We start with a nanobody of 118 residues, sitting against a helix and the neighbouring loops of its target, a MaoC-like domain-containing protein from Bacillaceae.

Here is the nanobody: QVKLEESGGGLVQAGGSLRLSCAASGRTFIIDIMGWFRQTPGKERELVAAIYRNIRRKHYADSVKGRFTISRDNAKSTVYLQMNSLKPEDTAVYYCAAGGSNGRFVYWGPGTQVTVSS

And here is the target: MISFYEEMEIEITEHLVKQYAAVSGDTNPIHLLKAAANQAGFPIQVAHGMLSMAMGAKIISPLLLNGWMLSNYKMTFSSPLFVYDILRLKTEMVTQTNQRISLKAIGENQHRDRVVCGKIEFRNE

Predicted structure:
Amino acid sequence: MISFYEEMEIEITEHLVKQYAAVSGDTNPIHLLKAAANQAGFPIQVAHGMLSMAMGAKIISPLLLNGWMLSNYKMTFSSPLFVYDILRLKTEMVTQTNQRISLKAIGENQHRDRVVCGKIEFRNE
Amino acid sequence: QVKLEESGGGLVQAGGSLRLSCAASGRTFIIDIMGWFRQTPGKERELVAAIYRNIRRKHYADSVKGRFTISRDNAKSTVYLQMNSLKPEDTAVYYCAAGGSNGRFVYWGPGTQVTVSS
Repeated sequence: MISFYEEMEIEITEHLVKQYAAVSGDTNPIHLLKAAANQAGFPIQVAHGMLSMAMGAKIISPLLLNGWMLSNYKMTFSSPLFVYDILRLKTEMVTQTNQRISLKAIGENQHRDRVVCGKIEFRNE
Repeated sequence: QVKLEESGGGLVQAGGSLRLSCAASGRTFIIDIMGWFRQTPGKERELVAAIYRNIRRKHYADSVKGRFTISRDNAKSTVYLQMNSLKPEDTAVYYCAAGGSNGRFVYWGPGTQVTVSS
């Protein structure tokens, strides 16, 4: 039986966003250049939505190391996340059987605005 | 449809202060972010300040931090920009802007001229 409650706090730095752009191949200038973000109508560079999912994958790595396989990973983005925001990501176990784990993920910024929520499911087969 | 109308621009001496106002009308319930951009001829527009319906969430350009304060009256759908310690380089057309929950500004006012003399 596994009890899994993880939290992490991630500062969205320019460096982090540049690293994600390189790995993902998404180099849209709205993520990288303040002037381009302003021209597109954003107040500052926008963090990639998928960066939040990448950080969520990092928080769940202990389950992966203990033989659980990711079977579903869905997130809904409800508010923009910008460079220099702080993302507070929390996961909680919703259900656990011998063959399946379901986690709830919730992400908020430093102002307690909901940025992301989602479900992460695992199988042990 | 959303309409934005700026007021409060004008001529001021360096070191002076000016307060811009922008009232939104029409379908204002769709607005989440409001703010100010500025543009000088021949240059790209740049953010000055932005504020969300959650008025604690704000953005400022580095060049105006500590000198400008953005505020918002949600009941009046009005955003304000208090500009203190004005410098000649603050001279520009200032545009009020508004957008929805995705944080992108899509509604724009006609602009108001701010001129700071040395």

Every structure and outcome here is computed, with no experiment behind it. Numbering runs sequentially along each chain, without an antibody scheme.

The binder's framework meets the helix at target Lys34, Asn38 and Gln39. Its CDR3 loop follows the target from Ala40 to Pro43, while CDR2 reaches Ser79, Pro80, Phe82, His111 and the acidic Asp85 and Asp113 of the target. Every substitution is made in the binder.

Round one puts leucine in place of Phe105, in CDR3, and predicted binding rises. The phenylalanine rests on target Gly41 and Pro43, with a backbone-to-backbone hydrogen bond to Gly41. Leucine keeps that bond but gives up the packing, so the contacts don't explain the gain. We carry Leu105 forward.

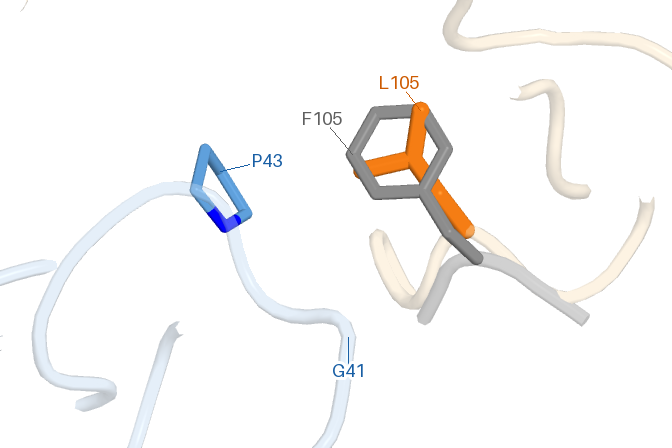
Leucine in place of Phe105, with the old side chain in gray, the new one in orange, and target Gly41 and Pro43 in blue. The close-ups each come from a single predicted structure, whose polar contacts are dashed; the text counts only contacts that most of the models share.

Round two evaluates isoleucine in place of Leu105, and the prediction is strongly unfavorable. Where the leucine design bonds to the backbone of target Gly41, this variant has no reliable placement. The side chains are isomers, but isoleucine branches right beside the backbone, which may interfere with that close approach.

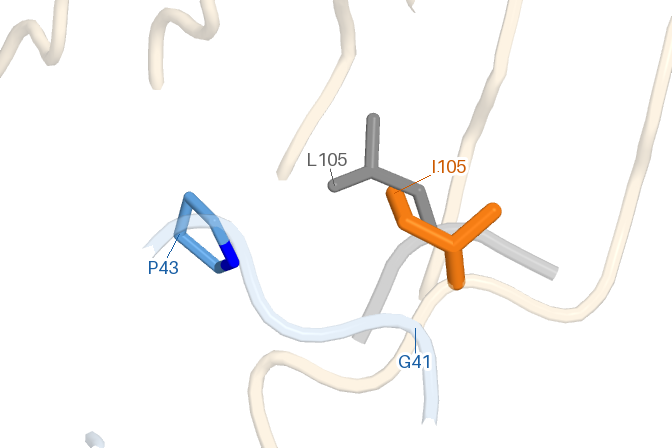
Isoleucine in place of Leu105, with target Gly41 and Pro43.

Round three, asparagine in place of Tyr52: modelled binding deteriorates sharply against the best design so far. This CDR2 tyrosine only grazes target Pro43 and Phe82, yet with asparagine no convincing complex emerges. Perhaps a small polar amide cannot stand in for a ring beside those nonpolar residues.

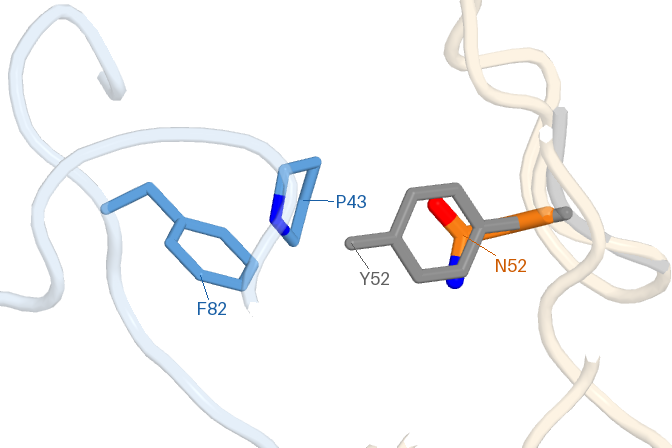
Asparagine in place of Tyr52, laid onto the earlier design's pose, with target Pro43 and Phe82.

In round four, what glycine in place of Arg104 does, basically, is greatly reduce predicted binding. The arginine, in CDR3, hydrogen-bonds to the backbone of target Ala40 and lies along Ala40, Gly41 and Phe42. With glycine, the binder's position becomes uncertain. Losing the side chain probably removes that support, and may loosen the loop too.

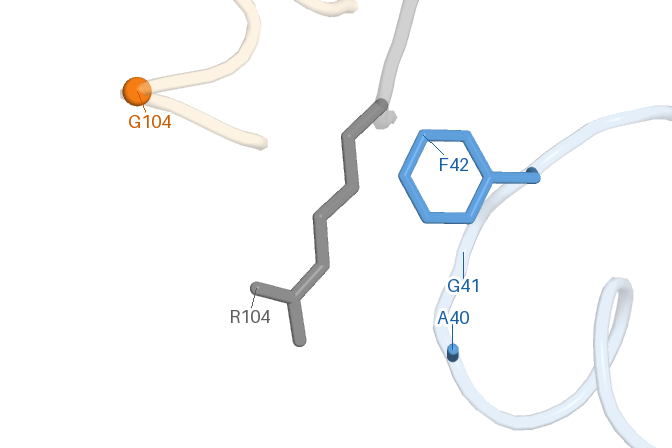
Glycine in place of Arg104, laid onto the earlier design's pose, with target Ala40, Gly41 and Phe42.

Round five has methionine in place of Gly103, and its affinity is estimated to be far lower than that of the best design so far. This CDR3 glycine skims target Gly41, Phe42, Pro43, Pro80 and Phe82, while the methionine variant cannot be placed with confidence. With so much of the target nearby, there may be no room for a side chain.

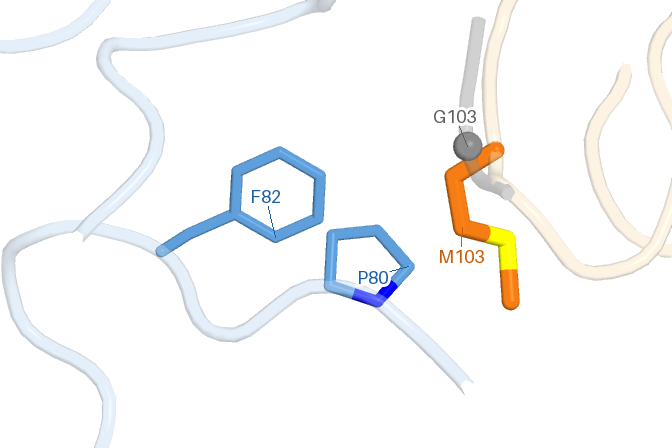
Methionine in place of Gly103, with target Pro80 and Phe82.

In round six, given methionine in place of Leu105, computed binding rises. Methionine keeps the backbone bond to target Gly41 and adds packing against it. Over in CDR2, binder Arg57 picks up a hydrogen bond to target Ser79, as it has in the starting design. A flexible, unbranched chain plausibly fits this spot more easily than a ring or a branch. We keep Met105.

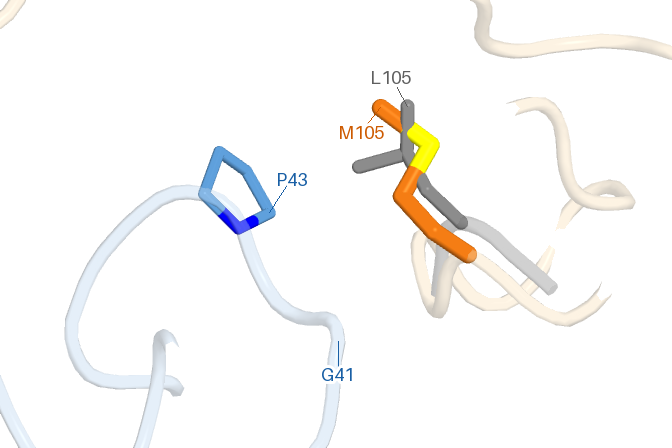
Methionine in place of Leu105, with target Gly41 and Pro43.

Round seven tests phenylalanine in place of Tyr52, and the prediction is strongly favorable. The tyrosine merely brushes target Pro43, Pro80 and Phe82, whereas phenylalanine settles against Pro80 and Phe82. Binder Met105 also gains packing with target Pro43. The only chemical difference is a hydroxyl group, and removing it likely lets the ring sit snugly on a nonpolar patch. The best design so far now has Phe52 and Met105.

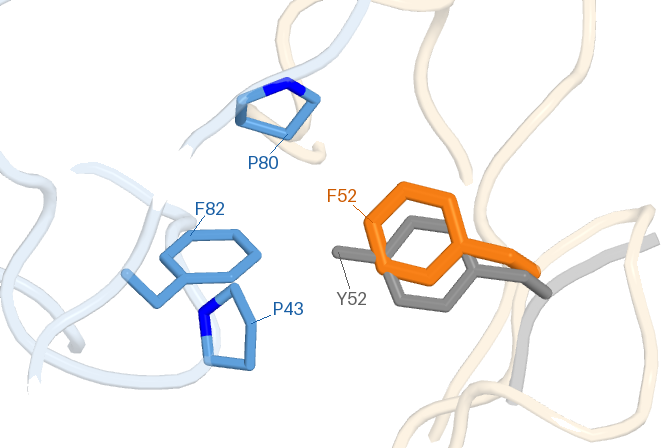
Phenylalanine in place of Tyr52, with target Pro43, Pro80 and Phe82.

Round eight, tyrosine in place of Asn54: predicted binding deteriorates. The asparagine, in CDR2, hydrogen-bonds to target Asp113 and the backbone of target His111, while tyrosine finds no lasting partner. Binder Ile55 and Arg56 gain contact with Asp113, but binder Arg57 lets go of target Ser79 and His111. A compact amide seems to suit this polar network better than a bulky ring.

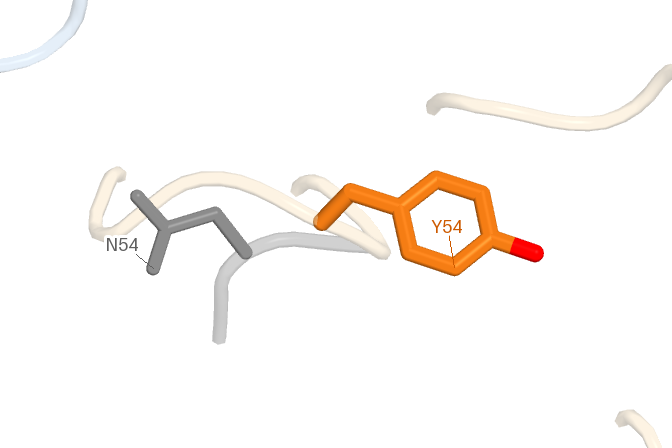
Tyrosine in place of Asn54, with the old binder laid onto the new pose.

In round nine, what valine in place of Arg57 does is reduce expected binding. This CDR2 arginine forms salt bridges with target Asp85 and Asp113, hydrogen-bonds to target Ser79 and the Pro80 backbone, and leans on target Phe82 and His111. Valine retains only the His111 packing, presumably because a short hydrocarbon has neither the reach nor the charge for the rest.

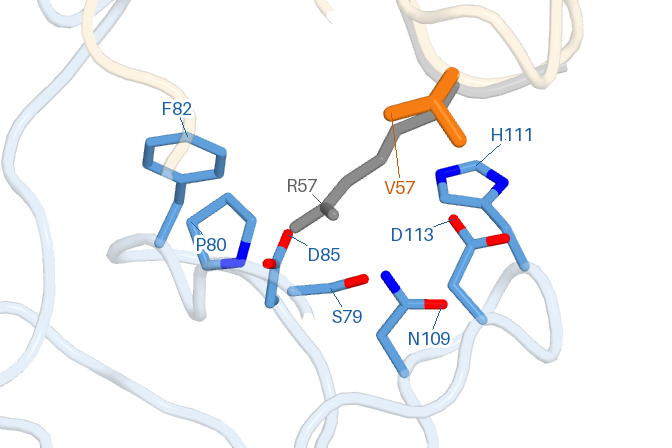
Valine in place of Arg57, with target Ser79, Pro80, Phe82, Asp85, His111 and Asp113.

Round ten has lysine in place of Phe52, and estimated affinity is far below that of the best design so far. The ring's packing against target Pro80 and Phe82 gives way to a complex with no dependable arrangement. Burying a charge on a nonpolar surface is costly, which is a likely reason.

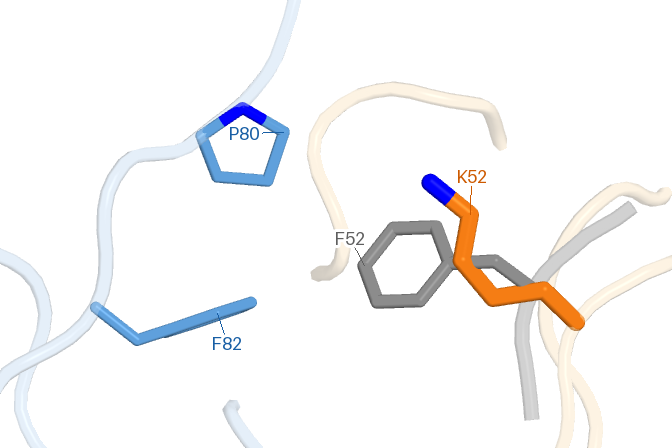
Lysine in place of Phe52, with target Pro80 and Phe82.

In round eleven, given glutamate in place of Arg57, predicted binding drops. Glutamate still touches target His111, but it brings a negative charge close to target Asp85 and Asp113, so attraction presumably turns into repulsion. The arginine's hydrogen bonds are gone, and binder Met105 comes away from target Pro43.

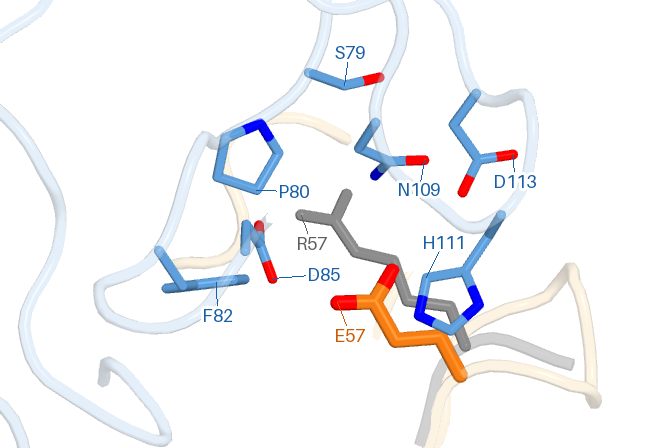
Glutamate in place of Arg57, with target Ser79, Pro80, Phe82, Asp85, His111 and Asp113.

Round twelve evaluates serine in place of Phe29, and the predicted effect is neutral. Neither residue at this CDR1 position stays in contact with the target, which may be why so large a chemical change matters so little. Phe29 stays.

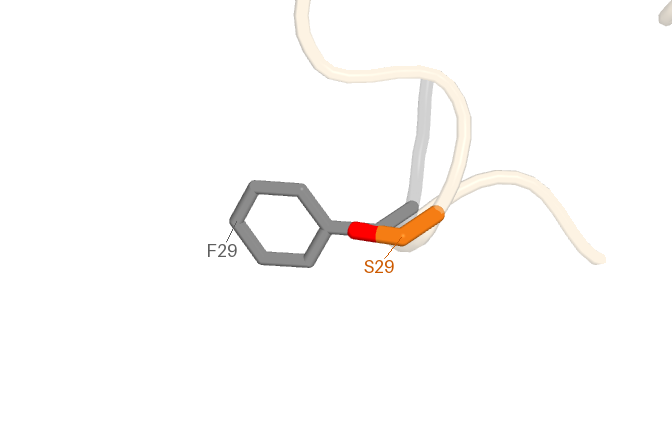
Serine in place of Phe29, with no target residue near enough to draw.

Round thirteen, tryptophan in place of Arg57: computed binding deteriorates steeply. Tryptophan preserves the packing against target Phe82 and His111, but the salt bridges and hydrogen bonds disappear, and binder Met105 loses target Pro43. The fall is larger than with valine or glutamate, suggesting that rigid bulk adds a cost of its own.

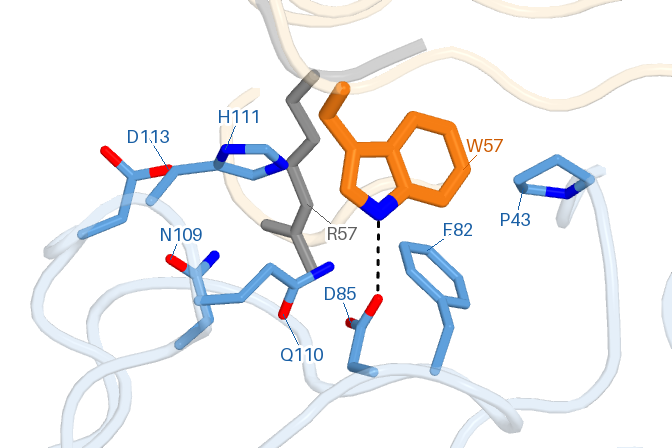
Tryptophan in place of Arg57, with target Pro43, Phe82, Asp85, His111 and Asp113.

In round fourteen, what proline in place of Ile55 does, basically, is leave predicted binding about where it was. Neither residue holds on to the target, so this spot in CDR2 appears to tolerate proline's constrained backbone. Binder Met105 slips off target Pro43 without a clear penalty, and we stay with Ile55.

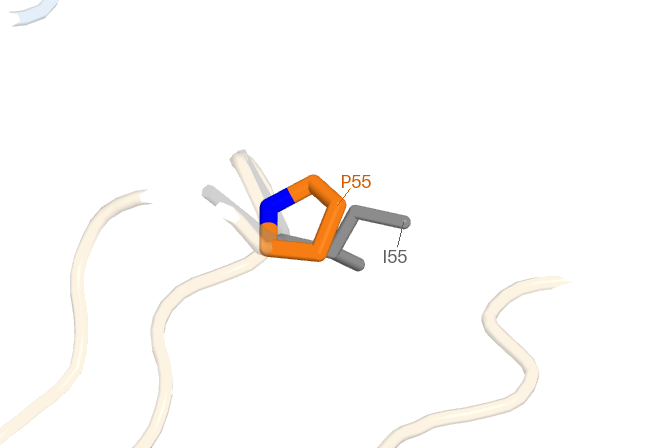
Proline in place of Ile55, with no target residue near enough to draw.

Round fifteen has glycine in place of Arg57, and its affinity is estimated to be lower than that of the best design so far. The arginine's whole network shrinks to a faint touch on target His111. Still, having no side chain costs less than having tryptophan, which supports the idea that the large ring fits awkwardly.

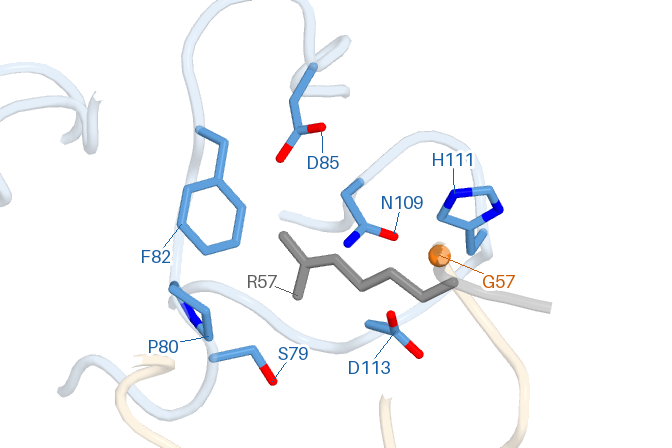
Glycine in place of Arg57, with target Ser79, Pro80, Phe82, Asp85, His111 and Asp113.

In round sixteen, given glutamate in place of Gly103, modelled binding drops a long way. Where glycine lightly meets the target's loops, glutamate presses on target Ile30 and Phe42, and the whole binder shifts. Binder Asp32, Ala50 and Ser101 gain packing with target Pro80, Pro43 and Ser78, respectively. But binder Leu47 loses its backbone hydrogen bond to target Asn38, and binder Arg45 and Phe52 lose their packing with target Gln39 and Pro80. As with methionine, a side chain here seems incompatible with the original fit.

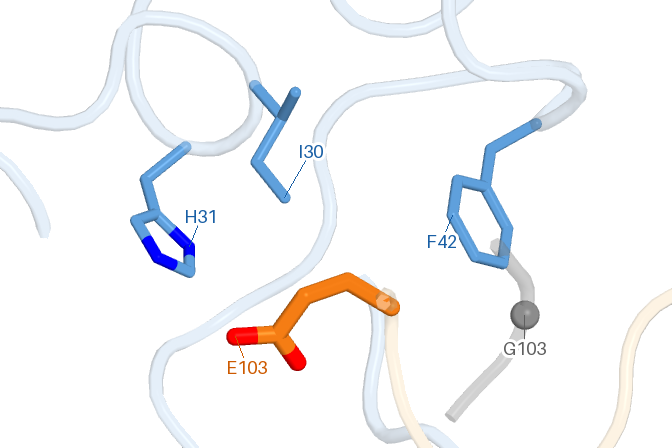
Glutamate in place of Gly103, with the old binder laid onto the new pose beside target Ile30, His31 and Phe42.

Round seventeen tests tyrosine in place of His59, in CDR2, and the prediction is neutral. Tyrosine keeps the histidine's packing against target Pro43 and Phe82, extends it to target Ile44, and hydrogen-bonds to target Asp85. Meanwhile, binder Met105 loses Pro43. The contacts don't clearly explain why the additions bring no gain, and His59 stays.

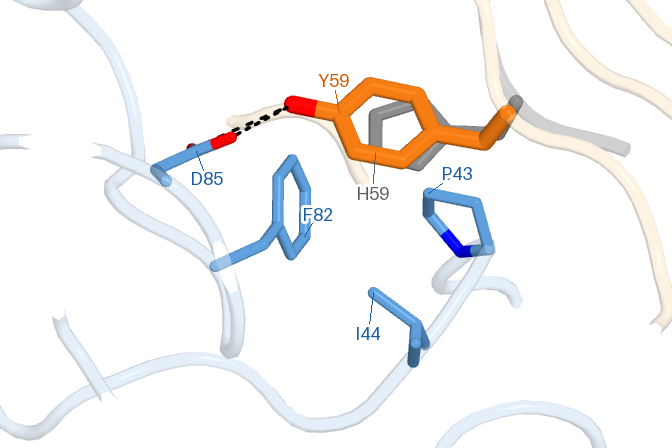
Tyrosine in place of His59, with target Pro43, Ile44, Phe82 and Asp85.

So the best design overall comes from round seven, with phenylalanine in place of Tyr52 and methionine in place of Phe105. It is predicted to bind far better than the starting design, and its interface is modelled with confidence.

Here is its sequence: QVKLEESGGGLVQAGGSLRLSCAASGRTFIIDIMGWFRQTPGKERELVAAIFRNIRRKHYADSVKGRFTISRDNAKSTVYLQMNSLKPEDTAVYYCAAGGSNGRMVYWGPGTQVTVSS

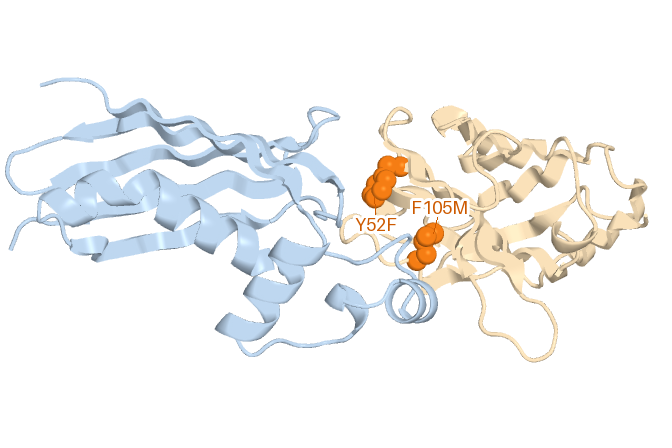
The whole final complex, with the target in pale blue, the binder in pale orange, and the side chains that differ from the start as orange spheres.

What, then, does this target want from a binder? In CDR2, the predictions favor a nonpolar ring at position 52, against target Pro80 and Phe82. They favor a compact hydrogen-bonding asparagine at 54, and a long, positive arginine at 57 to meet target Asp85 and Asp113. In CDR3, they favor glycine at 103, arginine at 104 along target Ala40 to Phe42, and flexible methionine at 105, its backbone bonded to target Gly41. Framework residues 37, 44, 45 and 47 hold the target's helix, though no round varies them, and binder positions 29, 55 and 59 each tolerate the one substitution tried.

The predictions argue against polar or charged side chains at binder position 52, a bulky ring at 54, giving up the arginine at 57 or 104, adding a large side chain at 103, and branching next to the backbone at 105.